Mutating a minibinder against a DUF4258 domain-containing protein

The surface our binder covers is a patch of strands and loops on a DUF4258 domain-containing protein from Phycisphaerae, with exposed hydrophobic side chains among charged ones. The structures and binding effects discussed here may be plausible, but all are computed and none is measured.

Target sequence: MRGMDAKARRALRTIRGCVRSERYIVLPHFTQQMDRRGLFWPDVLAVLDDPAEVKAQGFDRFSRRKWILTGTAADGLGVEIVCVLDVDERGEVTVFITIY

Starting binder, 93 residues: MTLAERARRLRAEIDEVGRRMEEAKRNPPPMSPEARERLQKKLRQDLLAVRWGKGEVDRAEASGDPDNLEAALNLMEGIIPHFREILEEIYPQ

In silico complex, binder last:
């Protein structure tokens, strides 16, 4: 992950950890966009495994940092995943908001 | 209806769905081992979303900003039907 700053690298590690431990939430809009694009969960996993870019993109209405992960679906099309990192009583949770 | 009334109703719906999902986890209907594993995984993730959603409503109310509360309620009103769909697949009728 060359060119990625330390905060982005930590965010990616956290997101991957959340996915691996099944501590993630997929919002209905994310699912709707996947259906519209013909994308499946393995496409999301492919981006997480080798993203072209991980960038901070502002904050949500509760001051949680939004992250964009850019990569490629299995069919070669470009994909942008938008998520936030949250914390509950048991630890870190990733919330997948939308996908372009 | 007021935002406070919407919030109270929605919390009751979230609690009901969460309770039914917890029961389904504890006492799943008869099914193949493969189907049971898929169901348990789905319920675990949906319960995480249920608990997170309650937290979103709580944070929005605590903020004192009615726009935040309305946004959280709109979000959760969109999510609840998906939780009911899985429960109806498990327990038709």
């Amino acid at each position: 992950m060359r060119g990625m700053d330390a905060k982005a690298r930590r965010a990616l590690r956290t997101i991957r950890g959340c996915v691996r431990s099944e501590r993630y939430i997929v919002l209905p809009h994310f699912t709707q966009q996947m259906d519209r694009r013909g994308l499946f969960w393995p496409d999301v996993l492919a981006v997480l495994d080798d993203p072209a870019e991980v960038k901070a993109q502002g904050f949500d209405r509760f001051s949680r940092r939004k992250w964009i992960l850019t990569g490629t679906a299995a069919d070669g099309l470009g994909v942008e995943i938008v998520c936030v990192l949250d914390v509950d009583e048991r630890g870190e949770v990733t919330v997948f908001i939308t996908i372009y | 209806m007021t935002l406070a009334e919407r919030a109270r109703r929605l919390r009751a719906e979230i609690d009901e769905v969460g309770r039914r999902m917890e029961e389904a986890k504890r006492n799943p209907p008869p099914m193949s081992p493969e189907a049971r594993e898929r169901l348990q995984k789905k319920l675990r993730q949906d319960l995480l979303a249920v608990r997170w959603g309650k937290g979103e409503v709580d944070r929005a109310e605590a903020s004192g900003d009615p726009d935040n509360l309305e946004a959280a309620l709109n979000l959760m009103e969109g999510i609840i039907p998906h939780f009911r769909e899985i429960l109806e697949e498990i327990y038709p009728q």

The binder's second helix crosses the target's Tyr24, Ile25, Val93 and Val95, running from Glu22 at one end to Phe62, Arg64 and Asp86 at the other. Its third helix reaches the target's Pro28 and Arg61. Every mutation is in the binder, and each design is compared with the template, meaning the best design so far.

1. Suppose the template acquires Gln45Lys: which way does binding move? Upward, most likely. Gln45, on the second helix, lies against the target's Tyr24 and hydrogen bonds to it. Lysine shows no such bond in this model, but it keeps touching the ring and also reaches the target's Glu22, which loses its salt bridge to the binder's Arg44. A long, positive side chain plausibly suits a spot between an aromatic ring and an acid. This design becomes the template.

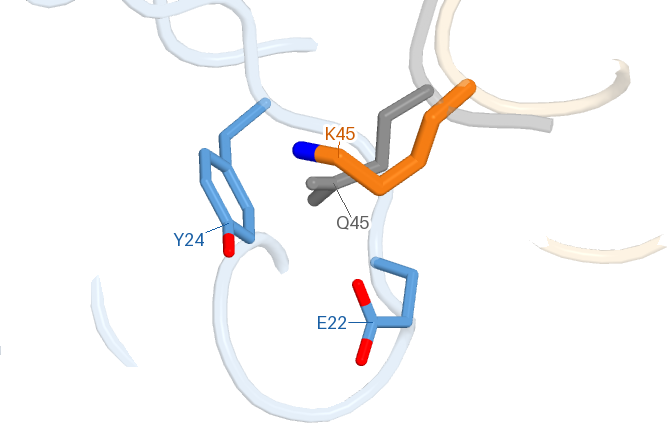
Gln45Lys beside the target's Glu22 and Tyr24, with the old side chain in gray, the new one in orange and target residues in blue. The close-ups each come from a single predicted structure, whose polar contacts are dashed; the text counts only contacts that most of the models share.

2. Would Pro81Ala disrupt binding to the target? Yes, binding is predicted to weaken. Neither proline nor alanine at this third-helix position keeps a steady hold on the target. Elsewhere, the binder's Lys45 gains a salt bridge to the target's Glu22, while its Glu56 comes near the like-charged Asp86. These contacts do not clearly explain the loss, though proline may help set the shape of the helix. We keep Pro81.

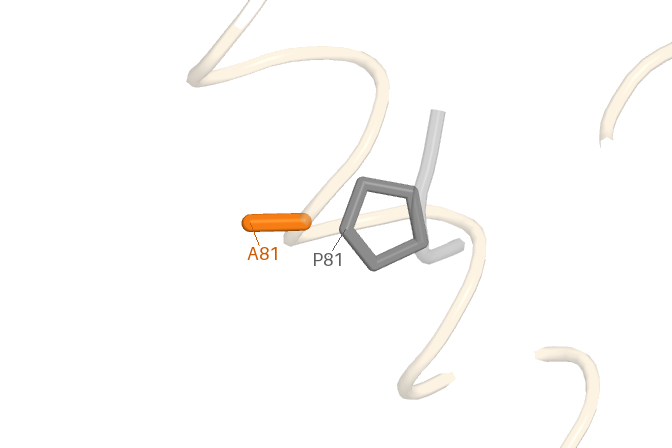
Pro81Ala, with no target residue near enough to be drawn.

3. Does Gly78Ser leave binding unchanged? Yes, the prediction is about the same. Gly78, on the third helix, only grazes the target's Pro28, and serine does likewise. Its small side chain seems to fit without adding anything useful here, and the template stays as it is.

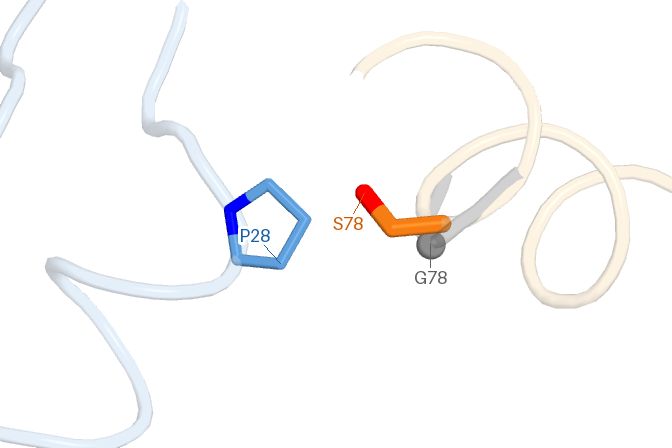
Gly78Ser next to the target's Pro28.

4. Would Ala60Glu make the binder hold the target any differently? Yes, far more weakly, by prediction. Ala60, on the second helix, rests against the target's Phe62. Glutamate keeps that contact and adds a salt bridge to the target's Arg61, which sounds attractive. But the binder's Asn68 loses a hydrogen bond to that arginine, its Leu75 slips from the target's Leu27 to Pro28, and its Glu56 nears the target's Asp86. The larger side chain seems to unsettle more than its salt bridge repays, so alanine stays.

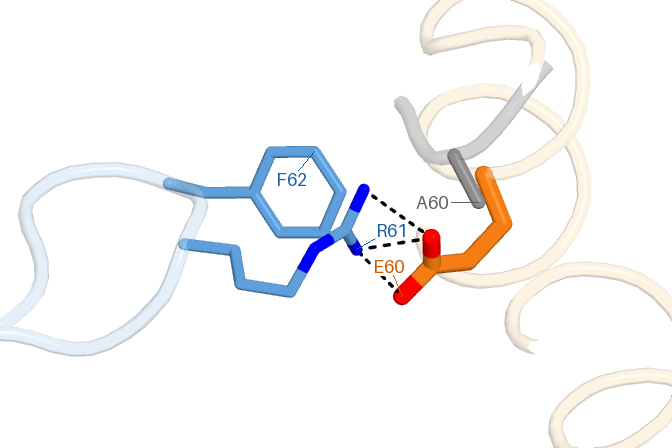
Ala60Glu with the target's Arg61 and Phe62.

5. Can anyone tell me whether Met31Glu + Glu56Gln improves affinity? No, predicted affinity drops sharply, and the binder can no longer be placed on the target with confidence. Met31 lies in a binder loop with no lasting target contact, whereas Glu56, on the second helix, forms a salt bridge with the target's Arg64. Glutamine has a similar shape but no charge, making it the natural suspect, although this pair cannot separate the two effects. Neither mutation is kept.

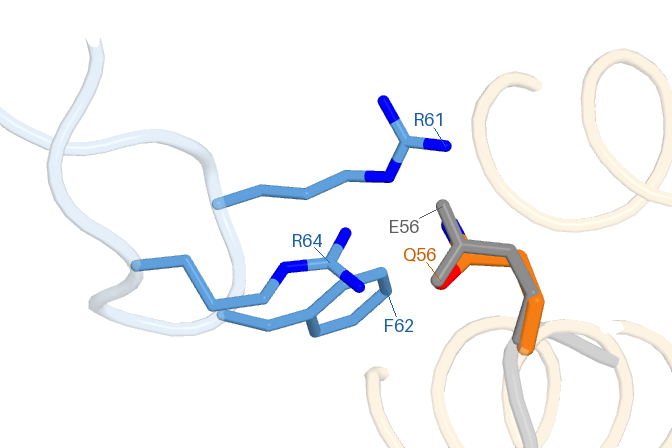
Glu56Gln, laid onto the earlier design's pose, near the target's Arg61, Phe62 and Arg64.

6. If the template takes on Leu48Glu + Ala71Tyr, where does binding go? Downward, most likely. Leu48, on the second helix, nestles among the target's Arg23, Tyr24, Ile25 and Val93. Glutamate abandons them for a salt bridge with the target's Arg90, and the binder's Ala49 and Leu75 lose touch with Ile25 and Leu27. On the third helix, Tyr71 leans on the target's Arg61, which alanine only brushed, and the binder's Arg44 and Lys45 gain polar contacts. The lost hydrophobic contact probably outweighs these gains, but the blame cannot be assigned to one mutation. We discard both.

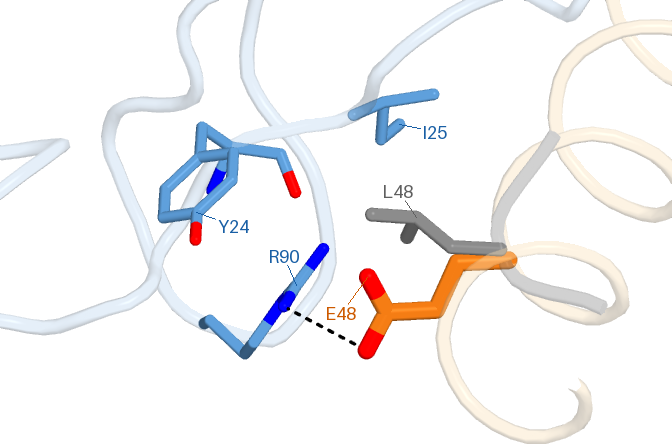
Leu48Glu, with the old binder laid onto the new pose, near the target's Tyr24, Ile25 and Arg90.

7. Would Glu56Ser disrupt binding? Yes, the predicted loss is large, and no reliable placement of the binder emerges. Serine is too short and too neutral to reproduce the salt bridge with the target's Arg64. This time the mutation stands alone, so position 56 itself matters. Together with the earlier glutamine design, that suggests the negative charge is needed, and we retain Glu56.

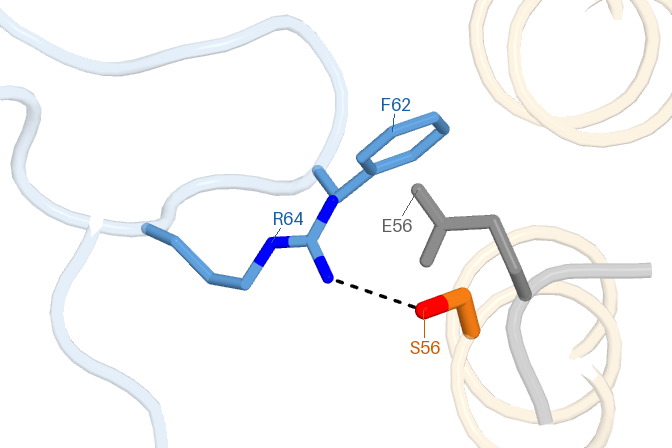
Glu56Ser beside the target's Phe62 and Arg64.

8. Does Ile79Met leave binding where it is? No, predicted binding goes up. Both side chains sit against the target's Pro28 from the third helix, so a new partner is not the explanation. Methionine is unbranched and more flexible, and may mould itself better to the proline ring while staying hydrophobic. This design becomes the template, carrying Lys45 and Met79.

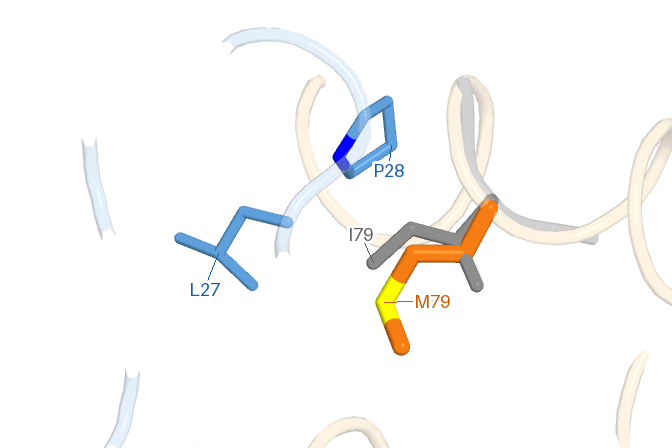
Ile79Met with the target's Leu27 and Pro28.

9. Would Ala60Tyr bind any differently from the template? Yes, it is expected to bind much more weakly. Alanine here lightly touches the target's Phe62, yet tyrosine finds no stable contact at all. The binder's Glu56 comes away from Phe62, its Asn68 from Arg61 and its Lys41 from Glu22, despite new contacts from Leu48 to the target's Tyr24 and from Asp65 to Arg61. With both glutamate and tyrosine faring badly, the likely lesson is that position 60 has little room. Alanine remains.

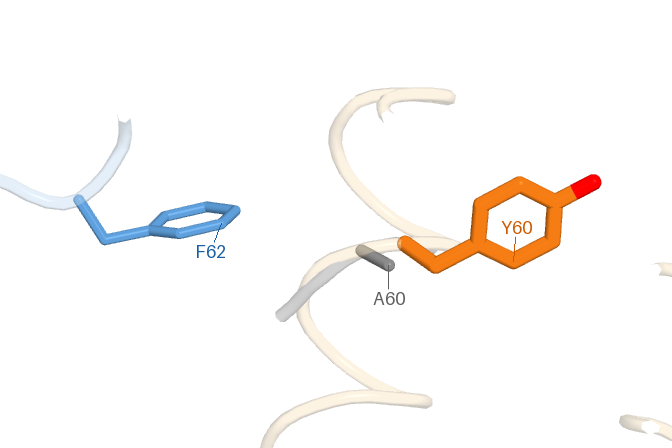
Ala60Tyr near the target's Phe62.

10. Could you tell me whether Glu56Gln + Gly78Gln improves affinity? No, computed affinity falls steeply, and the arrangement of the complex becomes uncertain. In the template, Glu56 lies against the target's Phe62 as well as pairing with Arg64, while Gly78 just skims the target's Pro28. A glutamine at 78 could add trouble of its own, but every design that removes the charge at 56 has lost its dependable placement. We carry neither forward.

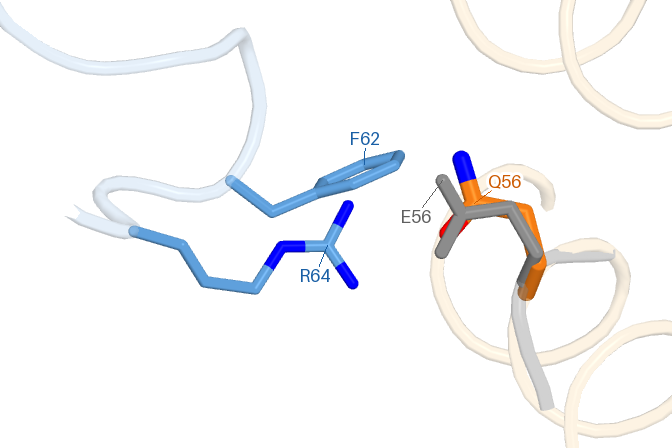
Glu56Gln, laid onto the earlier design's pose, beside the target's Phe62 and Arg64.

11. Imagine the template with Leu48Gln + Asp67Glu: which way does binding shift? Downward, in all likelihood. Leu48 fits against the target's Arg23, Ile25 and Val93, whereas glutamine only brushes Tyr24 and Ile25. The binder's Lys41 also loses its salt bridge with the target's Glu22, and Lys45 trades a hydrogen bond to Tyr24, seen in this template, for one to that residue's backbone. On the third helix, either acid at 67 makes only glancing contact with the target's Arg61. Again a polar residue at 48 is the likelier cause, though it is not tested alone. The template stands.

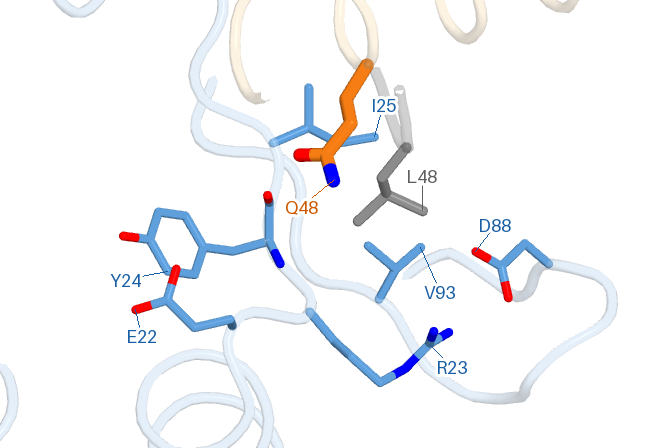
Leu48Gln among the target's Glu22, Arg23, Tyr24, Ile25, Asp88 and Val93.

12. Would Asn68Arg disrupt binding? Yes, severely, according to the prediction, which yields no trustworthy position for the binder. Asn68, on the third helix, rests against the target's Arg61. Arginine would bring a much longer side chain and a positive charge up to another positive charge, so repulsion, crowding or both are reasonable explanations. We keep asparagine.

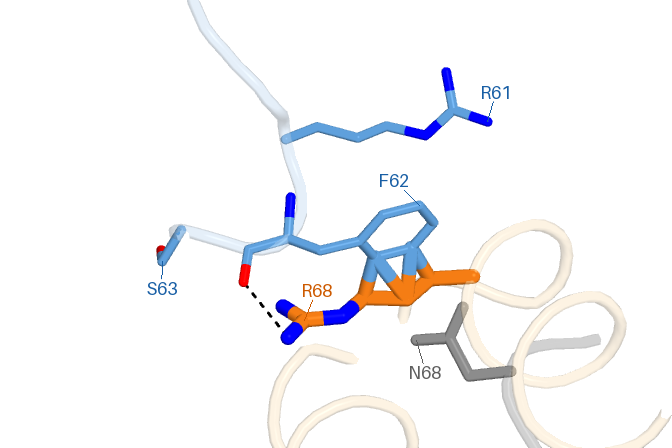
Asn68Arg near the target's Arg61, Phe62 and Ser63.

13. Does Trp52Tyr leave binding unchanged? No, modelled binding goes down. Trp52, in the middle of the second helix, covers the target's Ile25, Leu27 and Val95 and hydrogen bonds to its Asp86. Tyrosine touches the same hydrophobic residues but misses that bond, and the binder's Ala49 and Lys41 lose close contact with Ile25 and Glu22. Tryptophan apparently offers both a broad ring and a well-placed hydrogen bond donor, and it stays.

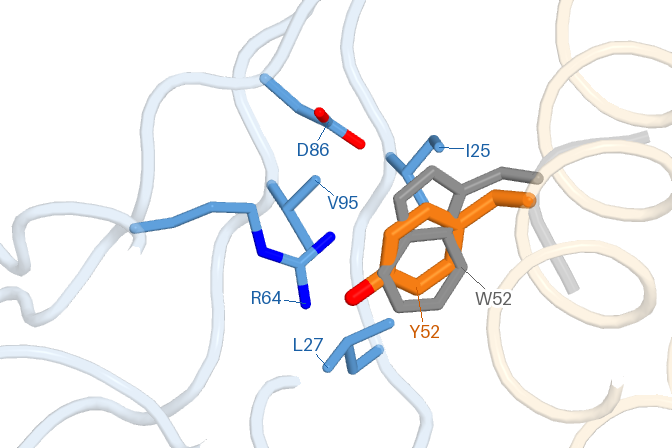
Trp52Tyr with the target's Ile25, Leu27, Arg64, Asp86 and Val95.

14. Would Arg59Ala change how the binder holds the target? Yes, the predicted hold is far weaker, with no confidence left in how the two proteins meet. Arg59, on the second helix, lies along the target's Phe62 and forms a salt bridge with its Asp86. Alanine can supply neither the reach nor the charge. It would remove a positive charge from beside the target's Arg64, but that relief seems small against what is lost. Arg59 is retained.

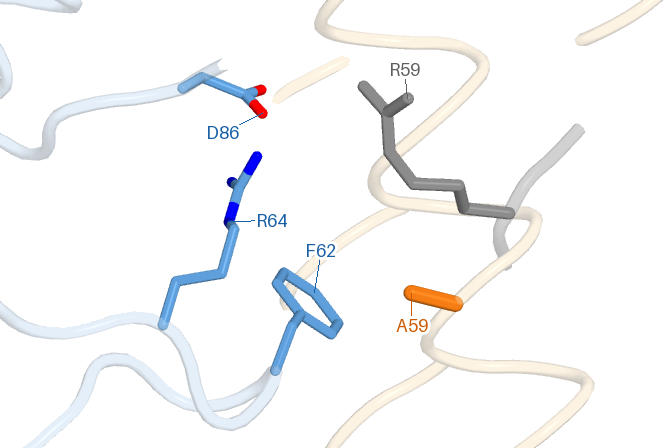
Arg59Ala beside the target's Phe62, Arg64 and Asp86.

15. Who can tell me whether Ala71Thr + Gly78Ser improves affinity? Yes, predicted affinity improves. Both positions are on the third helix, and both go from a faint touch to firm contact, Thr71 with the target's Arg61 and Ser78 with its Pro28. Slightly larger side chains plausibly fill small gaps. Gly78Ser alone made little difference earlier, which hints at threonine, but that template lacked the neighbouring Met79, so the credit belongs to the pair. This design becomes the template.

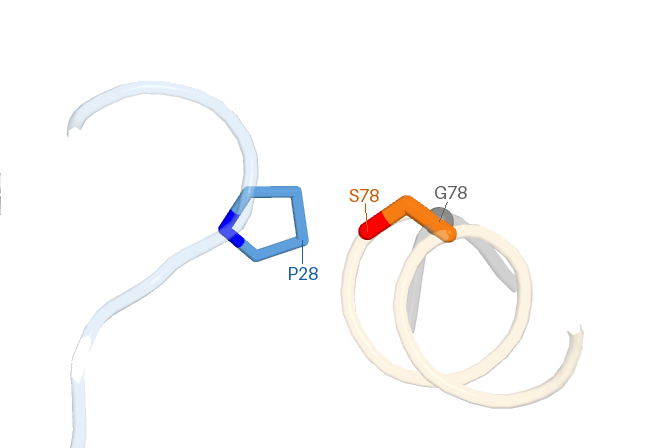
Gly78Ser against the target's Pro28.

16. If the template acquires Asp46Asn, which way does binding move? Probably nowhere; it stays about flat. Although position 46 is on the second helix, neither aspartate nor asparagine there makes a persistent target contact. The neighbouring Lys45 loses its touch with the target's Glu22 at no evident cost. The template is unchanged.

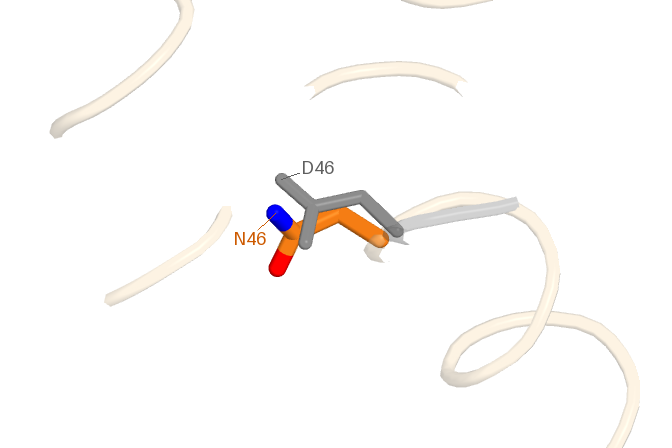
Asp46Asn, with no target residue close enough to be drawn.

The best design overall is therefore design 15, carrying Gln45Lys + Ala71Thr + Gly78Ser + Ile79Met. It is predicted to bind far better than the starting binder, and its interface is modelled with confidence.

Final binder sequence: MTLAERARRLRAEIDEVGRRMEEAKRNPPPMSPEARERLQKKLRKDLLAVRWGKGEVDRAEASGDPDNLETALNLMESMIPHFREILEEIYPQ

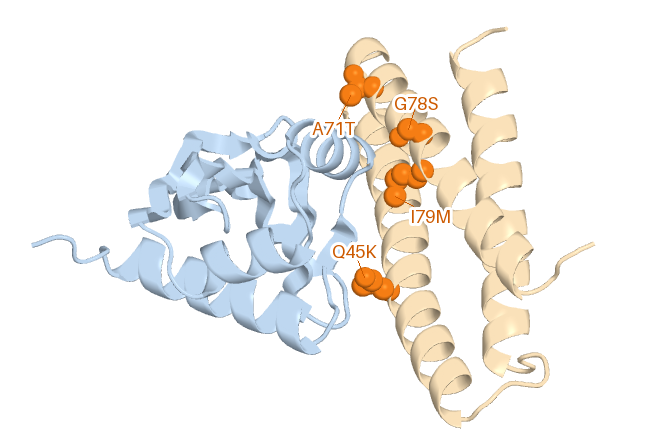
The whole final complex, with the target in pale blue, the binder in pale orange and side chains that differ from the start as orange spheres.

So what does this target want from a binder? The predictions favor a hydrophobic centre on the second helix, with Leu48 against the target's Ile25 and Val93, and Trp52 covering Ile25, Leu27 and Val95 while hydrogen bonding to Asp86. Beside it they favor complementary charges, the binder's Glu56 for the target's Arg64 and its Arg59 for Asp86, both lying against Phe62. At the other end, the binder's Lys41 pairs with the target's Glu22, and lysine is preferred to glutamine at 45, between Glu22 and Tyr24.

On the third helix, the predictions favor compact polar side chains, Asn68 and Thr71, against the target's Arg61, with Leu75 on its Leu27, and a small Ser78 and flexible Met79 on its Pro28. They argue against enlarging the binder's Ala60, removing the charge at 56 or 59, placing arginine at 68, shrinking Trp52 to tyrosine, swapping Pro81 for alanine and, less certainly, making position 48 polar. On this surface, a new salt bridge is not predicted to pay when the surrounding fit is lost.